Mutating a nanobody against a bacterial DUF6908 protein

The target was a bacterial DUF6908 domain-containing protein.

Target sequence: MMKLYQAFATDLNQLLNSARAVRITVPGYMPLSVEEIGSSGDGYRLVSLCHYGEQNGDLMRDPDIVFLFHNLPDGAAAEPVSFRNDYLGIVQEVYRYDETGRRTHVVPSLKQELKEFARAWLATLREQGFFARTAVREILSP

Starting nanobody, numbered sequentially along the chain like the target: QVQLVESGGGLVQVGGSLRLSCVVSGSSFVIYLMGWYRQAPGKRREMVADITTSGFTNYAGSVKGRFTISRDNAKKTSYLQMNNVKPEDTGVYYCRLLAMGLYWGQGTQVTVSS

Folding the sequences together gives this model.
């Protein structure tokens, strides 16, 4: 379990390459954004991995997976915690929080599904060339 | 369990057309990417085309302008329309999808004869 989340963190950190937000372009594919987007209800760093499409000038997430970062003694781990697809009108979240920031609910089936999706998607992005030196990287301004 | 059922393969004359279909069953998660790969004898499996949920497509250079990928999200089906086929298009065509994982079909043979 945690070894896979550590692999996710390694991949996301490689894509970010010390930036806080990047856009990565590979010819023939939608632009990929990797962005720090704030903190969870309980204070953990969130990083979005998102393909953007366009519809009438509006950016459309297709999809957006948000990862929650854990700082462990043996390295960072990134847990996928939400899925969004704007074309399908889908928003799904693994955790719910109360107003004090405590986790009150978990969706165990979604937690498992997003883990498998993220594994497959990151492998696909690597196959498509998003991790390659030939991919065009643009650091995004805060 | 996720199952992929490919159909439409067979023998086609050079310059002819063929339509492949891949129907997905057993998935409760959104199917993000559907694609077609092919493998000729003695060669590596190569991407032919893929299509996202939104309909964004990508093609191998060798098939661009001749093949068209499409999908019907409601039927969980992808289609590969193969036009103006050439002998080098001969091979086993595999459906591939990204959903809760990476899944492959069993393959369907396409043979282009002169």
């Amino acid at each position: 379990m945690m070894k896979l989340y550590q692999a996710f963190a390694t991949d996301l950190n490689q894509l970010l390459n010390s930036a806080r937000a990047v856009r990565i372009t590979v010819p023939g594919y939608m632009p990929l954004s990797v962005e720090e987007i704030g903190s969870s209800g309980d204070g953990y760093r969130l990083v979005s991995l998102c393909h953007y499409g366009e519809q009438n000038g509006d950016l459309m997430r297709d999809p957006d997976i948000v990862f929650l970062f854990h700082n462990l003694p043996d390295g960072a781990a990134a847990e996928p915690v939400s899925f969004r697809n704007d074309y399908l009108g889908i928003v799904q979240e693994v955790y719910r929080y109360d107003e004090t920031g405590r986790r009150t609910h978990v969706v165990p089936s979604l937690k498992q599904e997003l883990k498998e999706f993220a594994r497959a998607w990151l492998a696909t992005l690597r196959e498509q060339g998003f991790f390659a030196r030939t991919a065009v990287r643009e650091i995004l301004s805060p | 369990q996720v199952q992929l059922v490919e159909s439409g393969g067979g023998l086609v004359q050079v310059g002819g057309s063929l339509r492949l279909s891949c129907v997905v069953s057993g998935s409760s998660f959104v199917i993000y990417l559907m694609g077609w790969y092919r493998q000729a004898p003695g060669k590596r499996r190569e991407m032919v085309a893929d299509i996202t949920t939104s309909g964004f497509t990508n093609y191998a250079g060798s098939v661009k302008g001749r093949f068209t990928i499409s999908r019907d999200n409601a039927k969980k089906t992808s289609y590969l329309q193969m036009n103006n086929v050439k002998p080098e298009d001969t091979g086993v065509y595999y459906c591939r999808l990204l959903a809760m994982g990476l899944y492959w079909g069993q393959g369907t043979q396409v043979t282009v004869s002169s």

All structures and binding effects here were computed, and would need experiments to confirm them.

With A to S at position 99 and L to I at position 102, both in CDR3, the first design was predicted to bind better. Binder S99 only grazed target F117, as the alanine had, and I102 kept the leucine's contact with target A120. Nearby, binder L98 picked up target T124. The loop may have settled more snugly against this helix, though neither mutation could be credited alone. This design became the current lead.

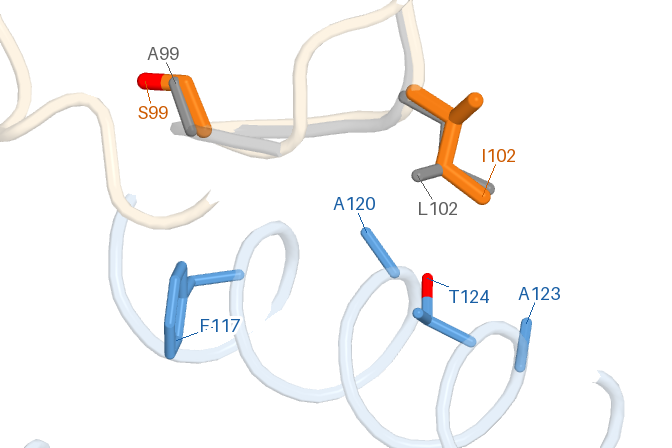
L to I at position 102 and A to S at position 99 near target F117, A120 and T124, with old side chains gray, new ones orange and target residues blue. Only one of the repeated predictions is pictured each time, with dashes for its possible hydrogen bonds; the discussion ignores those that don't recur across predictions.

According to the prediction, F to H at position 56, in CDR2, bound better than the current lead. The phenylalanine had rested on target loop residues G28, Y29 and M30, and histidine kept Y29 and M30 while letting go of G28. A smaller, more polar ring may suit this loop, but the contacts did not explain the gain. H56 was carried forward.

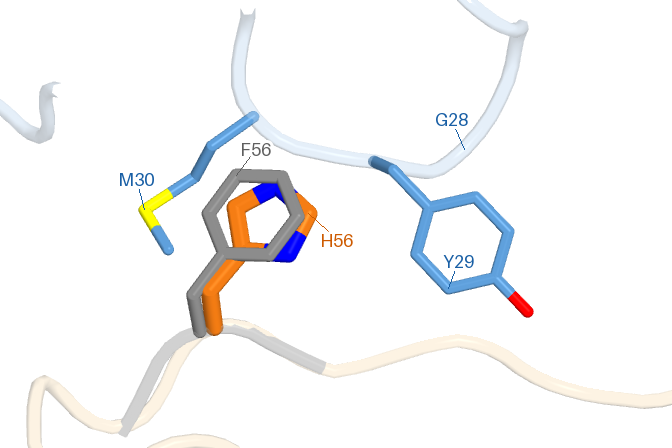
F to H at position 56 beside target G28, Y29 and M30.

Next came N to A at position 58 in CDR2 and M to R at position 100 in CDR3, and the predicted call was enhanced binding. Binder A58 still touched target Y29, without the asparagine's hydrogen bond or its contact with G28. Methionine had leaned on target E113, and R100 kept that contact while adding a salt bridge to E116 and a backbone hydrogen bond with F117. Binder T53 also gained hydrogen bonds to target D62 and N85. A positive charge beside glutamates was a plausible source of the gain, although it was not isolated. Both mutations joined the lead.

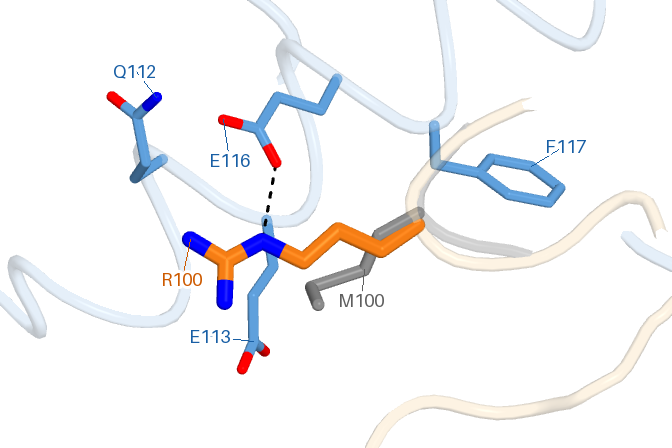
M to R at position 100 beside target E113, E116 and F117.

F to H at position 29 with L to I at position 33, both in CDR1, left the predicted hold far looser than the current lead's. The model could not place this binder with confidence. Binder F29 had nestled against target F83, E113, L114 and F117, while L33 only brushed T124 and Q128. Putting a polar ring in that largely hydrophobic patch seemed the likelier problem, and the pair was dropped.

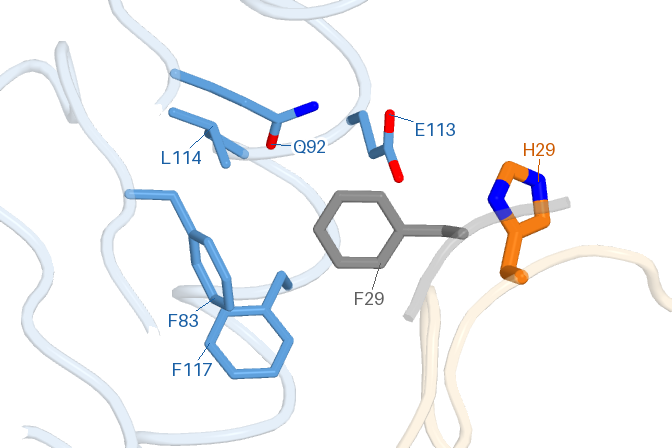
F to H at position 29 among target F83, E113, L114 and F117.

There was reason to expect much weaker binding from G to R at position 101 with I to L at position 102, in CDR3. The glycine had skimmed target E116 and A120. Arginine skimmed only A120, forming no salt bridge, and L102 stayed on A120. Binder Y32 gained target F83 and framework M47 gained target Y29, but binder F29 lost F83 and L114, and V30 lost F83. Replacing a flexible glycine may have shifted the whole binder. The lead was unchanged.

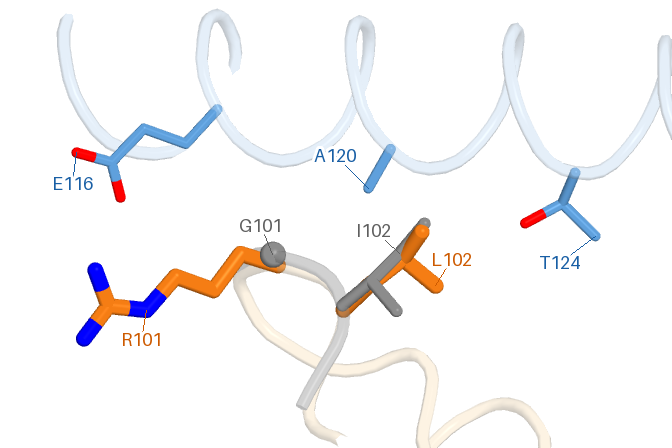
G to R at position 101 and I to L at position 102 near target E116, A120 and T124.

With R to S at position 96 and L to W at position 98, in CDR3, the modelled interaction was badly undermined. No reliable complex emerged. Binder R96 had made a salt bridge to target E127 and a hydrogen bond to T124, and L98 had fitted against F117, A120, W121 and T124. Serine lacked the charge and reach, while tryptophan may have been too bulky. Neither was kept.

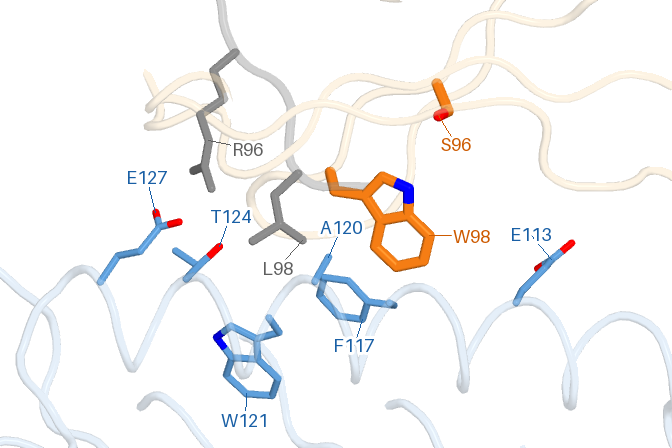
R to S at position 96 and L to W at position 98 near target F117, W121, T124 and E127.

When L to G at position 33 in CDR1 and D to S at position 50 in CDR2 were introduced, predicted binding weakened sharply. The binder's placement became uncertain. L33 had only brushed target T124 and Q128, and D50 had been just as lightly engaged with target Y29 and Q128, so direct contacts explained little. These residues may support the binder's own loops, and the lead retained both.

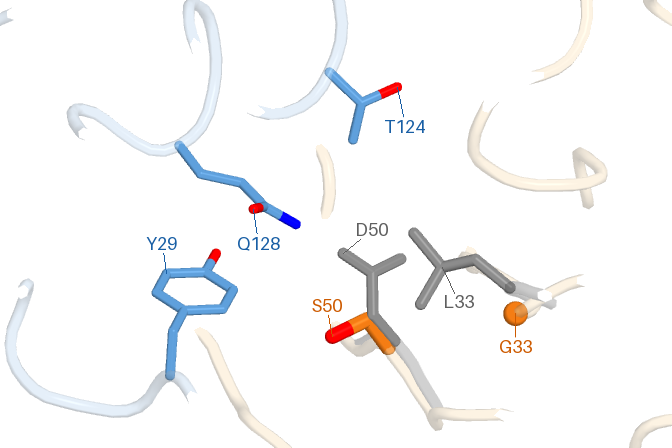
L to G at position 33 and D to S at position 50, laid onto the earlier pose, near target Y29, T124 and Q128.

The variant with T to P at position 52, in CDR2, was computed to bind better than the current lead. Threonine had touched target M30 and hydrogen bonded to D62. Proline kept M30 and gave up the bond, while binder S54 came to sit against D62. Proline restricts the backbone, so it may have held CDR2 in a shape that suited the target. This design became the lead.

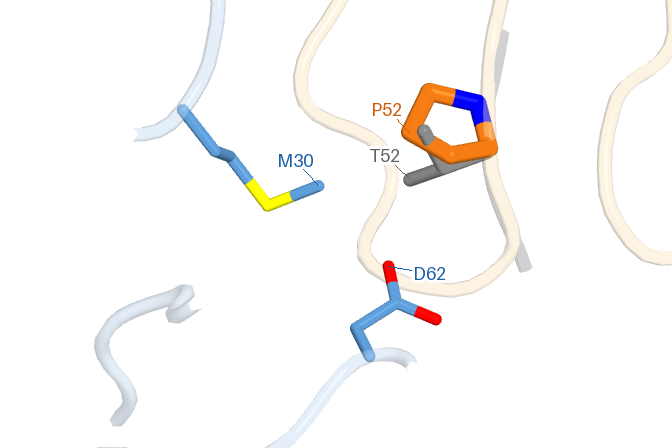
T to P at position 52 beside target M30 and D62.

For T to R at position 53, in CDR2, the predicted call was greatly reduced binding. The model found no convincing placement. Threonine had hydrogen bonded to target D62 and N85 while resting on L88. Arginine might seem a natural partner for an aspartate, but it was probably too long for a site served by a short hydroxyl side chain. The lead kept T53.

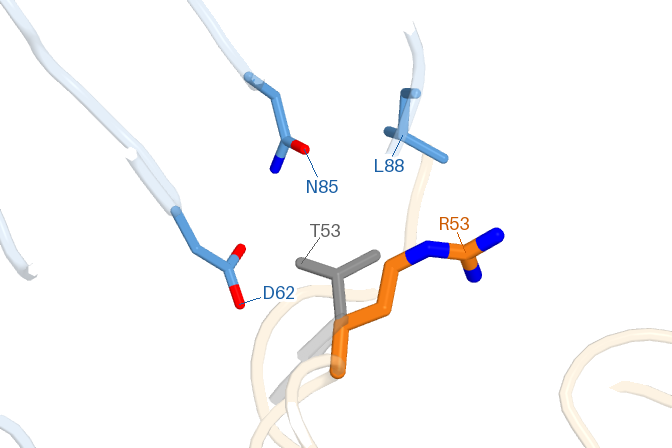
T to R at position 53 near target D62, N85 and L88.

R to K at position 100 with I to F at position 102, in CDR3, left the computed grip far looser. Lysine stayed on target E113 but lost the salt bridge to E116 and the backbone bond with F117. Binder F102 reached target A123 as well as A120, while R96 lost its hydrogen bond to T124. Positive charge alone did not preserve arginine's contacts here, though the larger ring could also have displaced the loop. The pair was discarded.

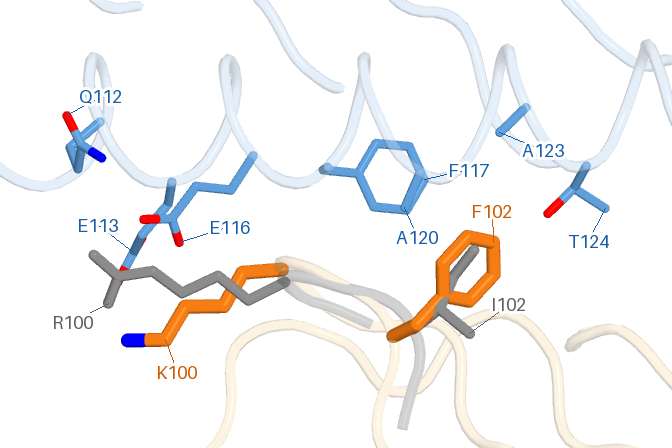
R to K at position 100 and I to F at position 102 near target E113, E116, A120 and A123.

Binding was expected to be much weaker with F to I at position 29 in CDR1 and R to N at position 100 in CDR3. Isoleucine found no lasting contact in the phenylalanine's patch, and the short, neutral asparagine only grazed target E116 and F117. Binder V30 came off target F83 and L88, and Y32 gained F83 but lost its bond to the D62 backbone. Both loops appeared to lose their footing, and the lead stood.

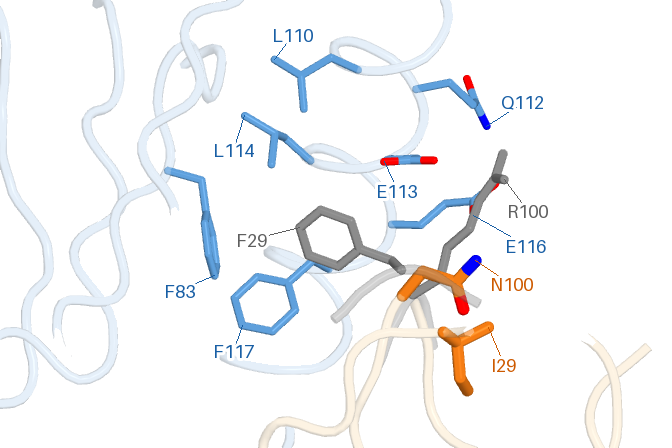
F to I at position 29 and R to N at position 100 near target F83, L114, E116 and F117.

Following F to Y at position 29 and R to L at position 100, the predicted interaction was severely undermined. Tyrosine differs from phenylalanine only by a hydroxyl, yet it held no consistent contact with the target. Binder L100 touched target E113 but could not form the salt bridge to E116. The patch may favor plain phenylalanine, although every replacement tried there came with a second mutation. Neither change was adopted.

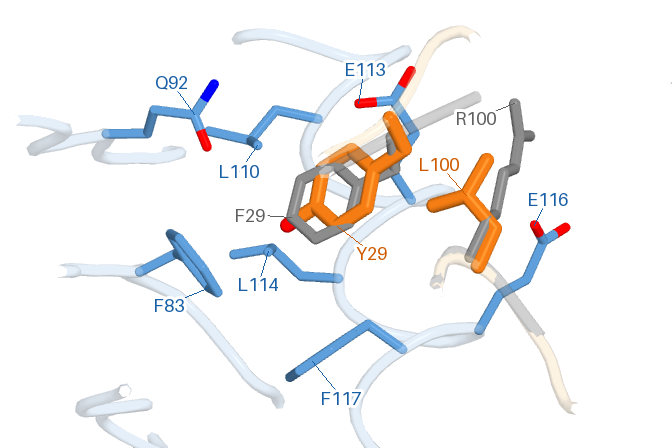
F to Y at position 29 and R to L at position 100 near target F83, E113, L114 and E116.

Introducing S to D at position 54 in CDR2 and L to I at position 98 in CDR3 weakened predicted binding greatly. The resulting complex was too uncertain to read. Binder S54 had hydrogen bonded to target D62 and rested on Y87, so an aspartate there would probably be repelled by D62. Isoleucine branches closer to the backbone than leucine and may also have fitted poorly by target F117 and W121. The lead stayed as it was.

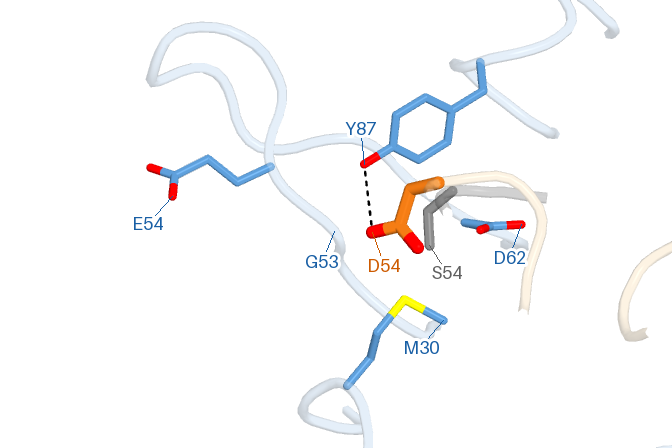
S to D at position 54 near target D62 and Y87.

According to the model, V to F at position 30 in CDR1 with P to G at position 52 in CDR2 bound far worse than the current lead. Binder F30 kept target F83 but lost L88, and its neighbor F29 came away from F83 and L114. Glycine lost the proline's contact with target M30, and binder T53 lost its bond to D62. Crowding in CDR1 and slack in CDR2 could each have contributed. Both mutations were set aside.

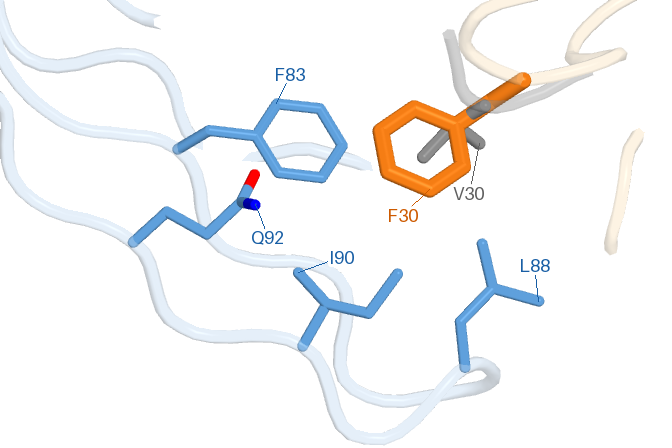
V to F at position 30 near target F83 and L88.

The predicted call for D to K at position 50 in CDR2 with I to R at position 102 in CDR3 was a steep drop in binding. No trustworthy arrangement was found. The lysine reversed a charge lying near target Y29 and Q128, and the arginine put a long, charged side chain where isoleucine had covered the small, nonpolar target A120. Either could have been disruptive, and neither was carried forward.

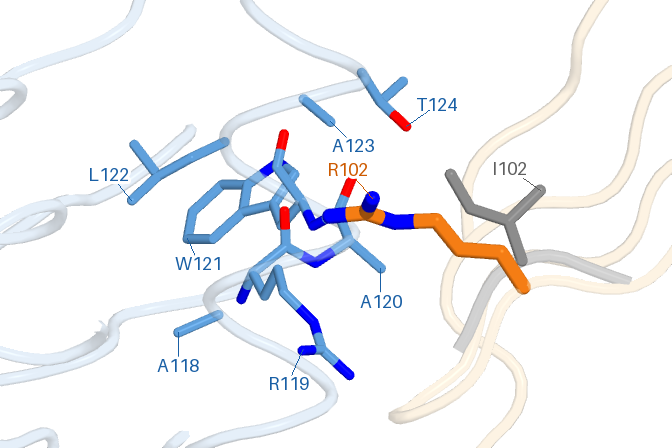
I to R at position 102, laid onto the earlier pose, near target R119, A120 and A123.

L to G at position 98, in CDR3, left the predicted hold much looser than the current lead's. The binder could not be confidently positioned. Glycine removed the side chain that had filled the space by target F117, A120, W121 and T124, and probably made the loop floppier too. Because this mutation came alone, it tied the loss to position 98, and the lead kept its leucine.

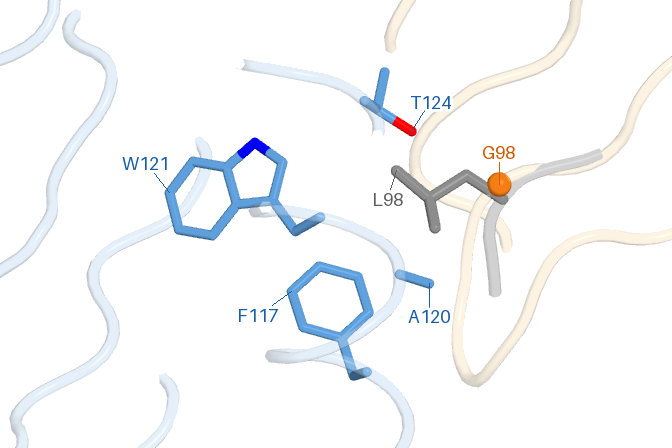
L to G at position 98, laid onto the earlier pose, near target F117, A120, W121 and T124.

The best design overall was the lead that emerged from T to P at position 52, carrying P52, H56, A58, S99, R100 and I102. It was predicted to bind far better than the starting nanobody, with a confidently modelled interface.

Final sequence: QVQLVESGGGLVQVGGSLRLSCVVSGSSFVIYLMGWYRQAPGKRREMVADIPTSGHTAYAGSVKGRFTISRDNAKKTSYLQMNNVKPEDTGVYYCRLLSRGIYWGQGTQVTVSS

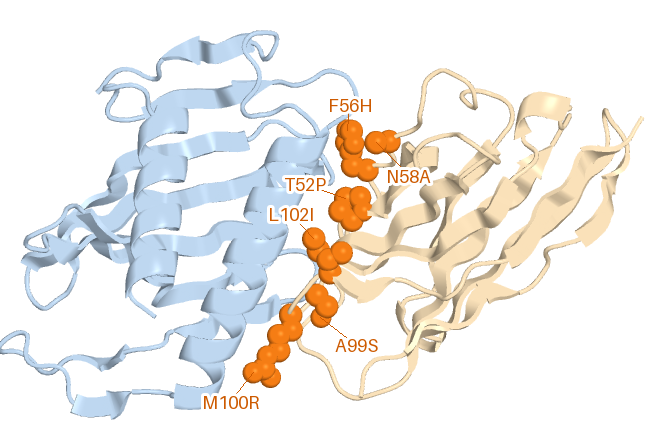
The final complex, with the target pale blue, the binder pale orange and side chains that differ from the start as orange spheres.

The predictions favored a binder with well-fitted hydrophobic side chains in CDR1 and CDR3. Binder F29 and V30 covered the patch around target F83, with Y32 bridging F117 and the D62 backbone. Along the target helix, L98 filled the space by F117 and W121 and I102 covered A120, while arginines at binder positions 96 and 100 paired with target E127 and E116. In CDR2, the favored residues were the small hydrogen bonders T53 and S54 at target D62, proline at position 52 against M30, and histidine at position 56 on Y29 and M30.

The clearest things to avoid in these predictions were arginine at binder position 53 and glycine at position 98. Paired mutations also argued, less directly, against replacing F29, R96, R100 or G101, enlarging V30, placing a negative charge beside target D62, or assuming that lightly contacting binder residues such as L33 and D50 were free to change.